Scientist: The target is the GrpE protein from Actinomycetospora, possibly just one domain of it: MIAPTAERAALVELCIDLADRLRTTGPGLRARLHRGLADVGVVPVEPDGLPFDGAHHDAVDCEPTTDPARDRTVASTERTGYLDHGHVLRRPEVVVYALETATEEDR

The starting design is this minibinder: RSSSSSAEKALLMRLSKLVEDILKEFEEEFEEDSDDDSDSDEEYEELQEFFKYVIETFRQIIERAAQ

The two are predicted to dock like this:
Amino acid sequence: MIAPTAERAALVELCIDLADRLRTTGPGLRARLHRGLADVGVVPVEPDGLPFDGAHHDAVDCEPTTDPARDRTVASTERTGYLDHGHVLRRPEVVVYALETATEEDR
Amino acid sequence: RSSSSSAEKALLMRLSKLVEDILKEFEEEFEEDSDDDSDSDEEYEELQEFFKYVIETFRQIIERAAQ
Repeated sequence: MIAPTAERAALVELCIDLADRLRTTGPGLRARLHRGLADVGVVPVEPDGLPFDGAHHDAVDCEPTTDPARDRTVASTERTGYLDHGHVLRRPEVVVYALETATEEDR
Repeated sequence: RSSSSSAEKALLMRLSKLVEDILKEFEEEFEEDSDDDSDSDEEYEELQEFFKYVIETFRQIIERAAQ
């Protein structure tokens, strides 16, 4: 089994930093960069609307909800995650809906 | 010891070209937006330093990969 070269890893990390910088100022260019990263096996992870998965997502905040269908789903992605051939380069940082149950004292 | 495939190196060179094209296009759009007073000179300098850092780092990495 052969690990990726240090050069490839450094290039990928630099592309990820660039994509972060382009998020608001160049979204079309960011999309092009993501397509090029996909050609080398690096895919972005923005799991908005999907179930929260603690093995693959980092929850950095919670958003209360009264809708049970939203409970423990991703409300937003604060920082895009990336996979490289299925290996985690960076987990997405997400806000997760938390069902608000204020009718009982909880223990 | 086995080395990276030449196909992978070719893909990385294509990614490098893409990044250079992206930065060039971004600079063209940025230059049009900042054709104004000098109020944004420090942000413009910081962005230029970031682009310079990206380009130089990319070049060094490609040189190491080419050996």

Colleague: All the structures and binding effects we discuss are computed, not measured.

Scientist: What happens with glutamine in place of the binder's Ile22?

Colleague: It is predicted to bind far more weakly. Ile22, in the binder's first helix, rests against the target's Leu29, Arg32 and Leu33, whereas the mutant cannot be placed reliably on the target. A polar amide probably suits that leucine-rich patch poorly. Isoleucine stays.

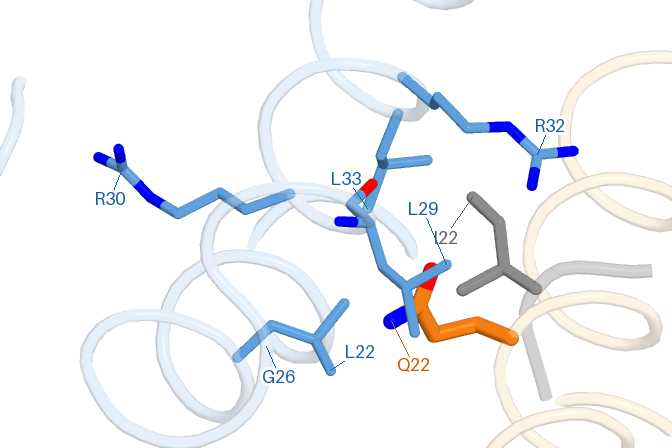
Glutamine in place of Ile22, overlaid on the earlier pose near target Leu29, Arg32 and Leu33, with the old side chain gray, the new one orange and target residues blue. Each close-up shows one of several predicted models, with close polar atoms joined by dashes; the text counts only contacts that most of the models share.

Scientist: And asparagine in place of the binder's Ser2?

Colleague: The predicted effect is neutral. Neither residue makes lasting contact with the target from this N-terminal loop, so serine remains.

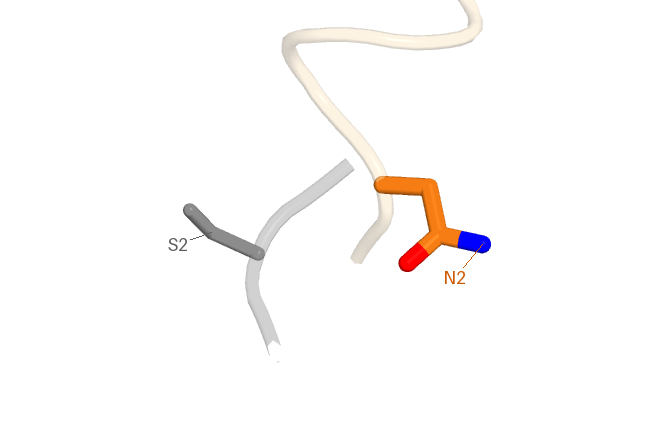
Asparagine in place of Ser2, with the old binder overlaid on the new pose and no target residue nearby.

Scientist: What about glutamine in place of Leu47, in the binder's second helix?

Colleague: It ranks about the same. Both side chains only graze the target's Arg21, which may explain why glutamine is tolerated at this position. The starting design is still the best design so far.

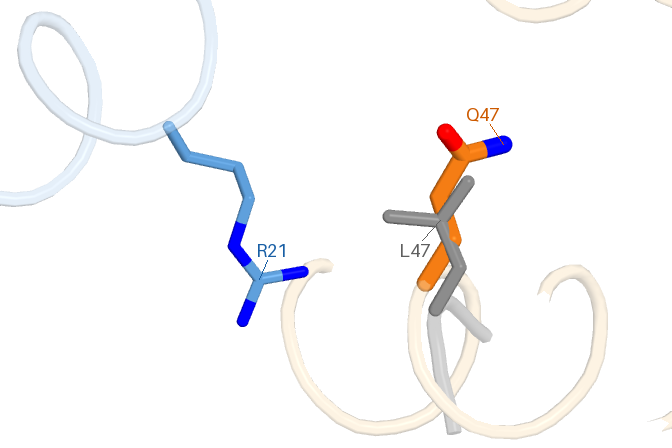
Glutamine in place of Leu47, beside target Arg21.

Scientist: Suppose the binder has lysine in place of Ser4.

Colleague: Predicted binding is essentially unchanged. Like serine, lysine finds no stable partner on the target from this loop position, and it is not adopted.

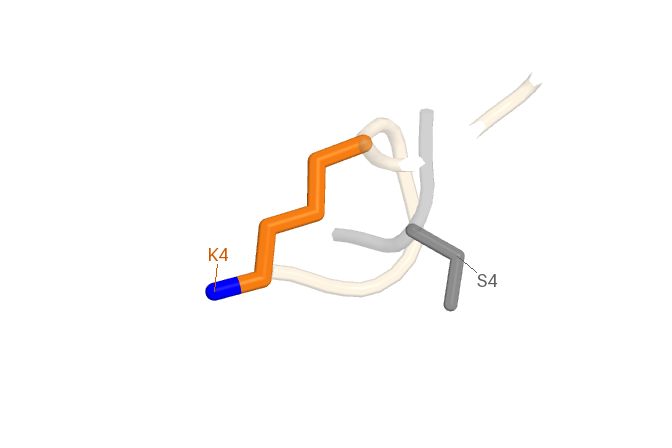
Lysine in place of Ser4, with the old binder overlaid on the new pose and no target residue nearby.

Scientist: How does tyrosine in place of the binder's Arg64 fare?

Colleague: It is predicted to bind more tightly and becomes the best design so far. Arg64, late in the second helix, forms a salt bridge with the target's Glu7, which tyrosine merely brushes. Elsewhere, binder Phe51 gains target Leu22, while binder Phe26 and Phe58 lose target Thr25 and Leu14, respectively. These contacts don't clearly explain the gain, but that salt bridge appears dispensable.

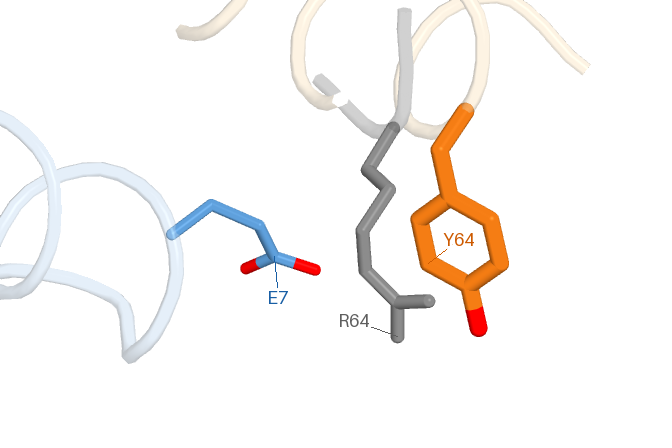
Tyrosine in place of Arg64, beside target Glu7.

Scientist: Next is leucine in place of Phe26, in the binder's first helix.

Colleague: That ranks worse, so phenylalanine stays. Leucine keeps the contact with target Leu29 and even adds Leu22. Along the helix, though, contacts rearrange: binder Leu15, for example, trades target Val40 for Leu11 and Cys15. The larger ring may seat the helix better, though the cause is uncertain.

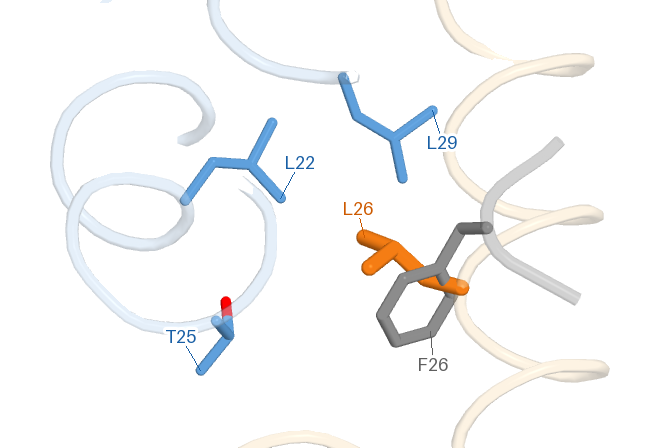
Leucine in place of Phe26, near target Leu22, Thr25 and Leu29.

Scientist: What does phenylalanine in place of the binder's Ser4 do?

Colleague: The predicted effect is positive, and the mutation carries forward. The ring lies against the target's Pro4, where neither serine nor lysine holds a contact. Aromatic rings stack well on proline, so this probably extends the interface into the loop.

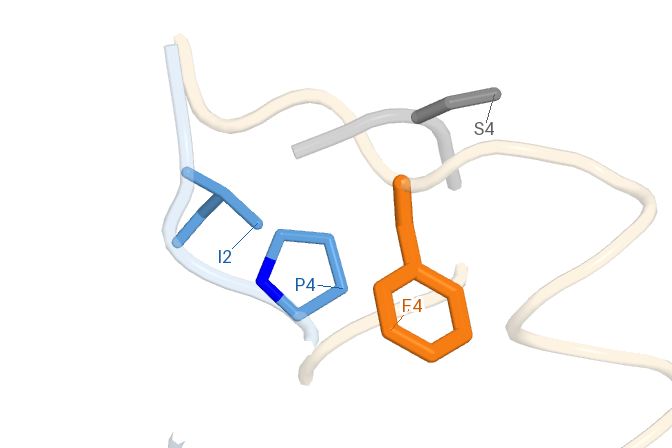
Phenylalanine in place of Ser4, near target Ile2 and Pro4.

Scientist: Now the binder gets leucine in place of Val19, aspartate in place of Glu25 and asparagine in place of Ala66.

Colleague: This step is predicted to bind better, and all three mutations are kept. Binder Leu19 retains light contact with target Cys15 and Leu18 and also reaches Leu33. The shorter Asp25 preserves the salt bridge to target Arg32 but gives up Leu29. Position 66 stays clear of the target, while binder Phe30 now meets target Thr25. No single mutation can take the credit.

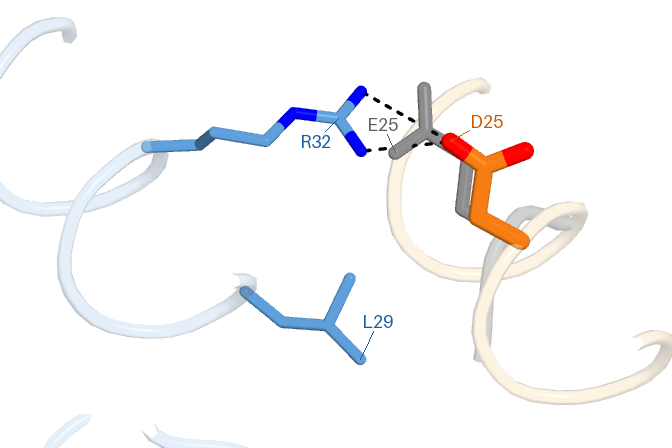
Aspartate in place of Glu25, near target Leu29 and Arg32.

Scientist: What about glutamate in place of Ala7, glutamine in place of Glu8, glutamate in place of Leu11 and lysine in place of Thr57, all on the binder?

Colleague: Together they rank better, giving a new best design so far. The salt bridge to target Arg8 moves from binder position 8 to Glu11, which also leans on target Val40, a residue the leucine only skimmed. Binder Gln8 lightly touches target Pro4, binder Glu7 has no lasting partner, and Lys57 keeps threonine's contact with target Leu14. Binder Leu12 and Leu15 also gain target Leu11 and Leu37, respectively. Glutamate's charged tip and nonpolar stem may suit the spot between an arginine and a valine, but its contribution is not isolated.

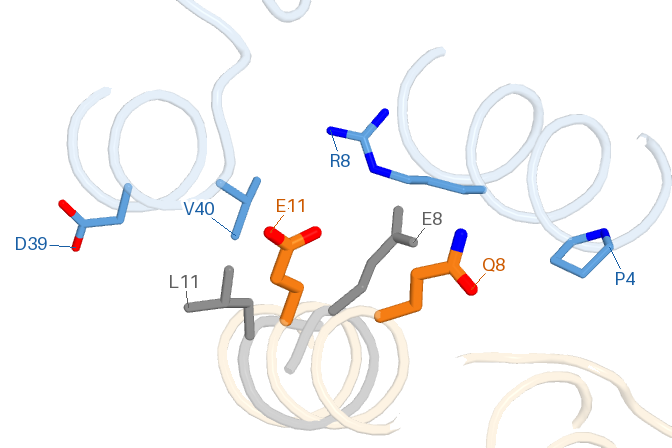
Glutamate in place of Leu11 and glutamine in place of Glu8, near target Pro4, Arg8, Asp39 and Val40.

Scientist: Take the binder with isoleucine in place of Leu12, isoleucine in place of Asp25, tryptophan in place of Glu29 and phenylalanine in place of Lys57.

Colleague: It is predicted to bind much worse, and none of these is kept. Ile12 still touches target Leu11, Trp29 reaches target Thr25, and Phe57 covers target Leu11 as well as Leu14. Ile25 gains target Leu29 but cannot form the salt bridge with Arg32. That loss may matter, though the mutations can't be separated. More hydrophobic contact is evidently no guarantee.

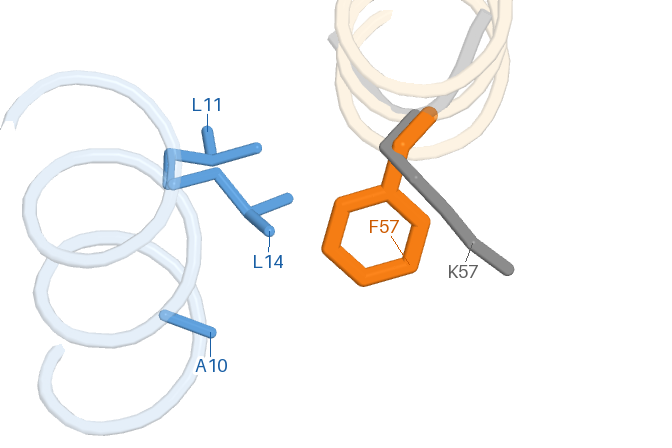
Phenylalanine in place of Lys57, near target Ala10, Leu11 and Leu14.

Scientist: And glycine in place of Asp21, threonine in place of Ile22 and alanine in place of Phe58 on the binder?

Colleague: The predicted effect is strongly negative, so the step is dropped. Gly21 loses a faint contact with target Arg32, and Thr22 leaves target Leu29, Arg32 and Leu33 for Leu18. Phe58 sits against target Leu11 and Cys15, whereas alanine only grazes Leu11 and Leu14. Binder Phe4 also loses target Pro4, and binder Leu15 moves off target Gly36 and Leu37. Shrinking hydrophobic side chains on both helices is a plausible cause, and glycine may loosen the first helix.

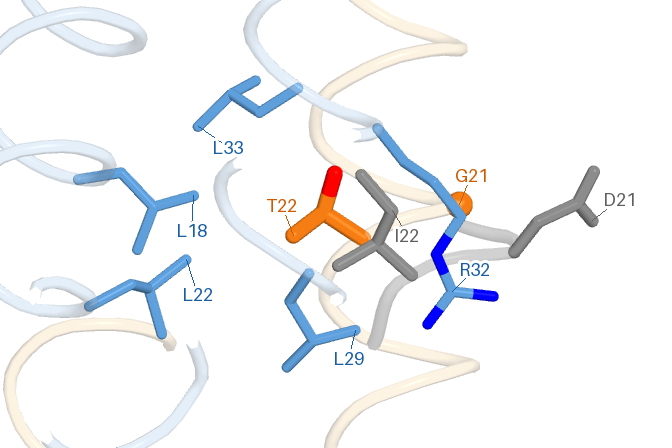
Threonine in place of Ile22 and glycine in place of Asp21, near target Leu18, Leu22, Leu29, Arg32 and Leu33.

Scientist: What comes of lysine in place of Val54, in the binder's second helix?

Colleague: It ranks far worse, and valine stays. Lysine still touches target Leu14, but the binder shifts, with Phe4 leaving target Pro4 and Leu15 leaving target Gly36 and Leu37. Lysine is accepted beside the same leucine at binder position 57, so position 54 probably has less room for a long, charged side chain.

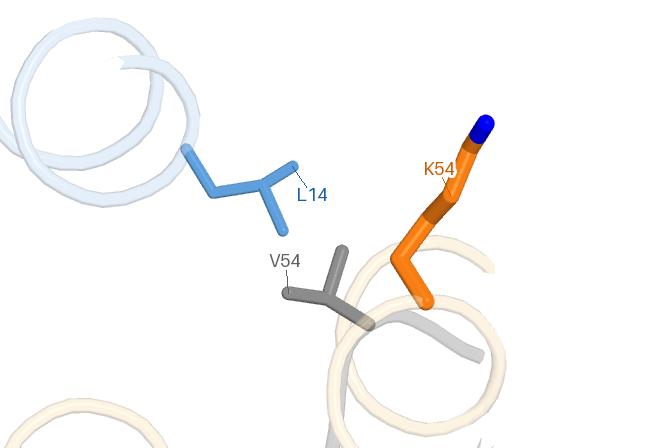
Lysine in place of Val54 beside target Leu14, with the old binder overlaid on the new pose.

Scientist: Consider alanine in place of Gln8, isoleucine in place of Leu15 and valine in place of Ile22, along the binder's first helix.

Colleague: That is predicted to bind more weakly and is not carried forward. Ala8 loses the light touch on target Pro4. Ile15 keeps target Val40 but loses Gly36 and Leu37, and Val22 keeps target Leu29 and Arg32 but loses Leu33. Both are still hydrophobic, which suggests that shape and reach matter too, although the blame may be shared.

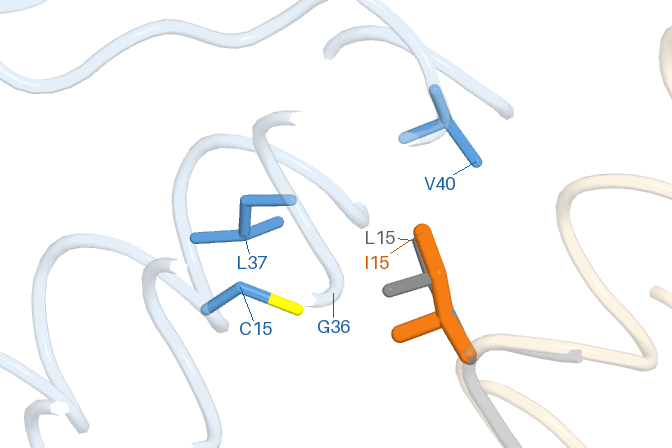
Isoleucine in place of Leu15, near target Cys15, Gly36, Leu37 and Val40.

Scientist: How about glutamate in place of Leu18, phenylalanine in place of Leu19 and isoleucine in place of Phe51 on the binder?

Colleague: The design ranks much worse and is set aside. Beforehand, binder Leu18 rests on target Leu33, Leu19 brushes target Cys15, Leu18 and Leu33, and Phe51 covers target Leu18 and Leu22. The mutant has no trustworthy modelled position, so its contacts are unknown. A charge facing target Leu33, or crowding by the new ring, could be responsible.

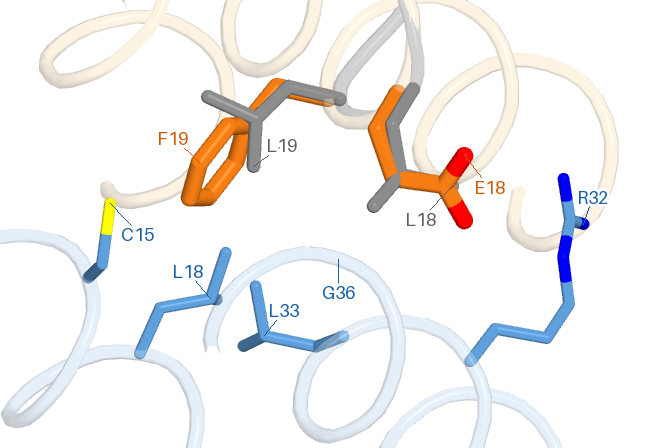
Phenylalanine in place of Leu19 and glutamate in place of Leu18, near target Cys15, Leu18, Arg32, Leu33 and Gly36.

Scientist: What happens with valine in place of the binder's Ile61?

Colleague: There is no real change in predicted binding. Valine touches target Glu7 and Leu11 just as isoleucine does, so the extra carbon seems unimportant here. Isoleucine is retained.

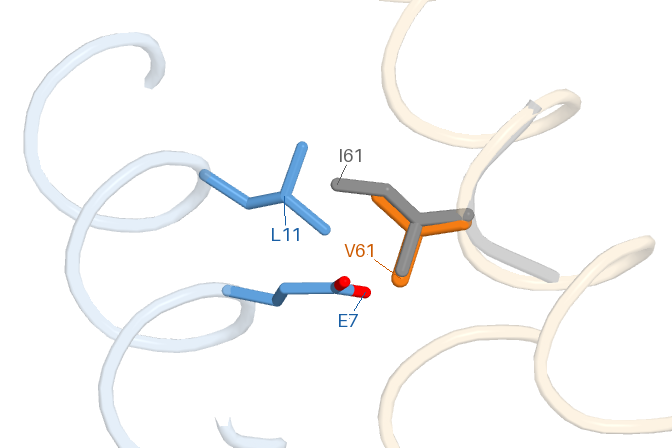
Valine in place of Ile61, near target Glu7 and Leu11.

Scientist: Suppose the binder has tryptophan in place of Leu15, glutamine in place of Asp21 and aspartate in place of Phe50.

Colleague: It is predicted to bind far worse, leaving the best design so far unchanged. Trp15 loses target Gly36 but spreads onto Leu11, Val12 and Cys15, while Gln21 skims target Arg32 as aspartate does. Asp50 forms a salt bridge with target Arg21, but gives up phenylalanine's broad contact with target Leu14, Asp17 and Leu18. The ion pair may be a poor exchange for that ring, or tryptophan may be too bulky.

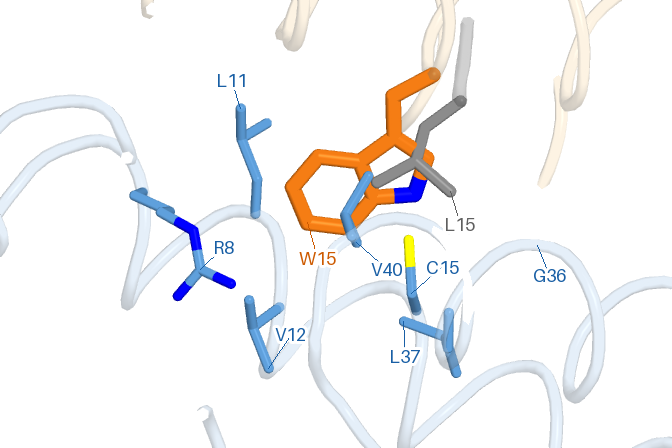
Tryptophan in place of Leu15, near target Leu11, Val12, Cys15, Gly36, Leu37 and Val40.

Scientist: And valine in place of Glu11, isoleucine in place of Phe51, leucine in place of Phe58 and valine in place of Ile61 on the binder?

Colleague: The predicted effect is negative, so these are not kept. Val11 holds target Val40 but loses the salt bridge to Arg8. Ile51 loses target Leu22, Leu58 loses target Cys15, and binder Leu15 slips off target Gly36 and Leu37. Val61 keeps its contacts and is neutral alone, so the cost probably lies among the other mutations.

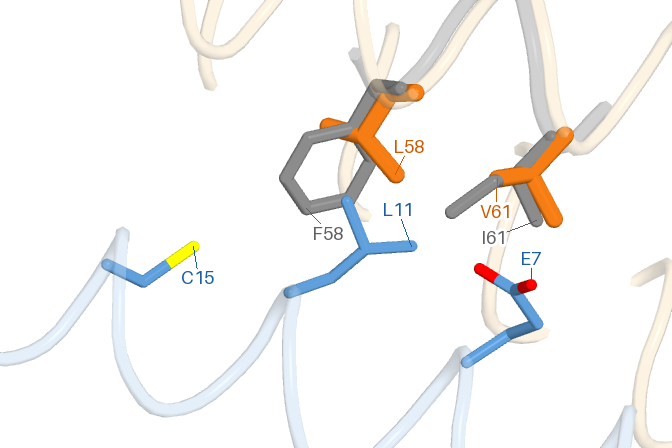
Valine in place of Ile61 and leucine in place of Phe58, near target Glu7, Leu11 and Cys15.

Scientist: Which design is best overall?

Colleague: The one carrying Phe4, Glu7, Gln8, Glu11, Leu19, Asp25, Lys57, Tyr64 and Asn66. It ranks far better than the start, and its interface is predicted with confidence: RSSFSSEQKAELMRLSKLLEDILKDFEEEFEEDSDDDSDSDEEYEELQEFFKYVIEKFRQIIEYANQ

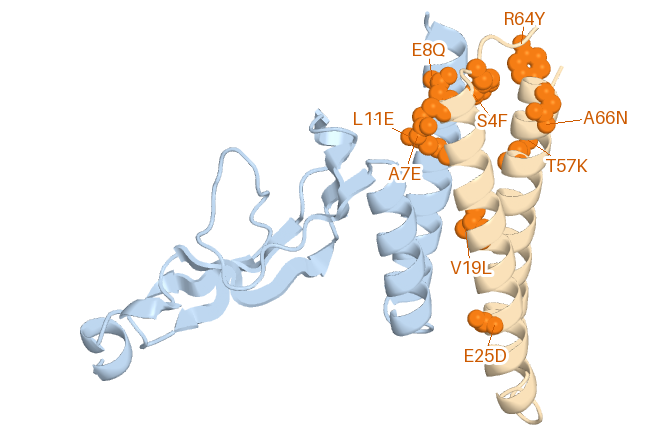
The final complex, with the target pale blue, the binder pale orange and side chains that differ from the start as orange spheres.

Scientist: So what does this target want from a binder?

Colleague: The predictions favor well-fitted hydrophobic side chains on two helices. On the binder's first, that means Leu15 against target Gly36, Leu37 and Val40, Leu18 against target Leu33, and Ile22 and Phe26 around target Leu29. On the second, it means a compact Val54 against target Leu14, with rings at 50, 51 and 58 covering the target's stretch from Leu11 to Leu22. Binder position 61 accepts isoleucine or valine.

At the edges, the predictions favor phenylalanine at binder position 4 against target Pro4, and tyrosine over arginine at 64. The best design also pairs its Glu11 and Asp25 with target Arg8 and Arg32, though support for those pairs, and for residues 15, 18, 50, 51 and 58, comes only from combined mutations.

The predictions argue against polar residues at binder position 22, lysine at 54, smaller replacements for the interface phenylalanines, and adding hydrophobic bulk without regard to fit.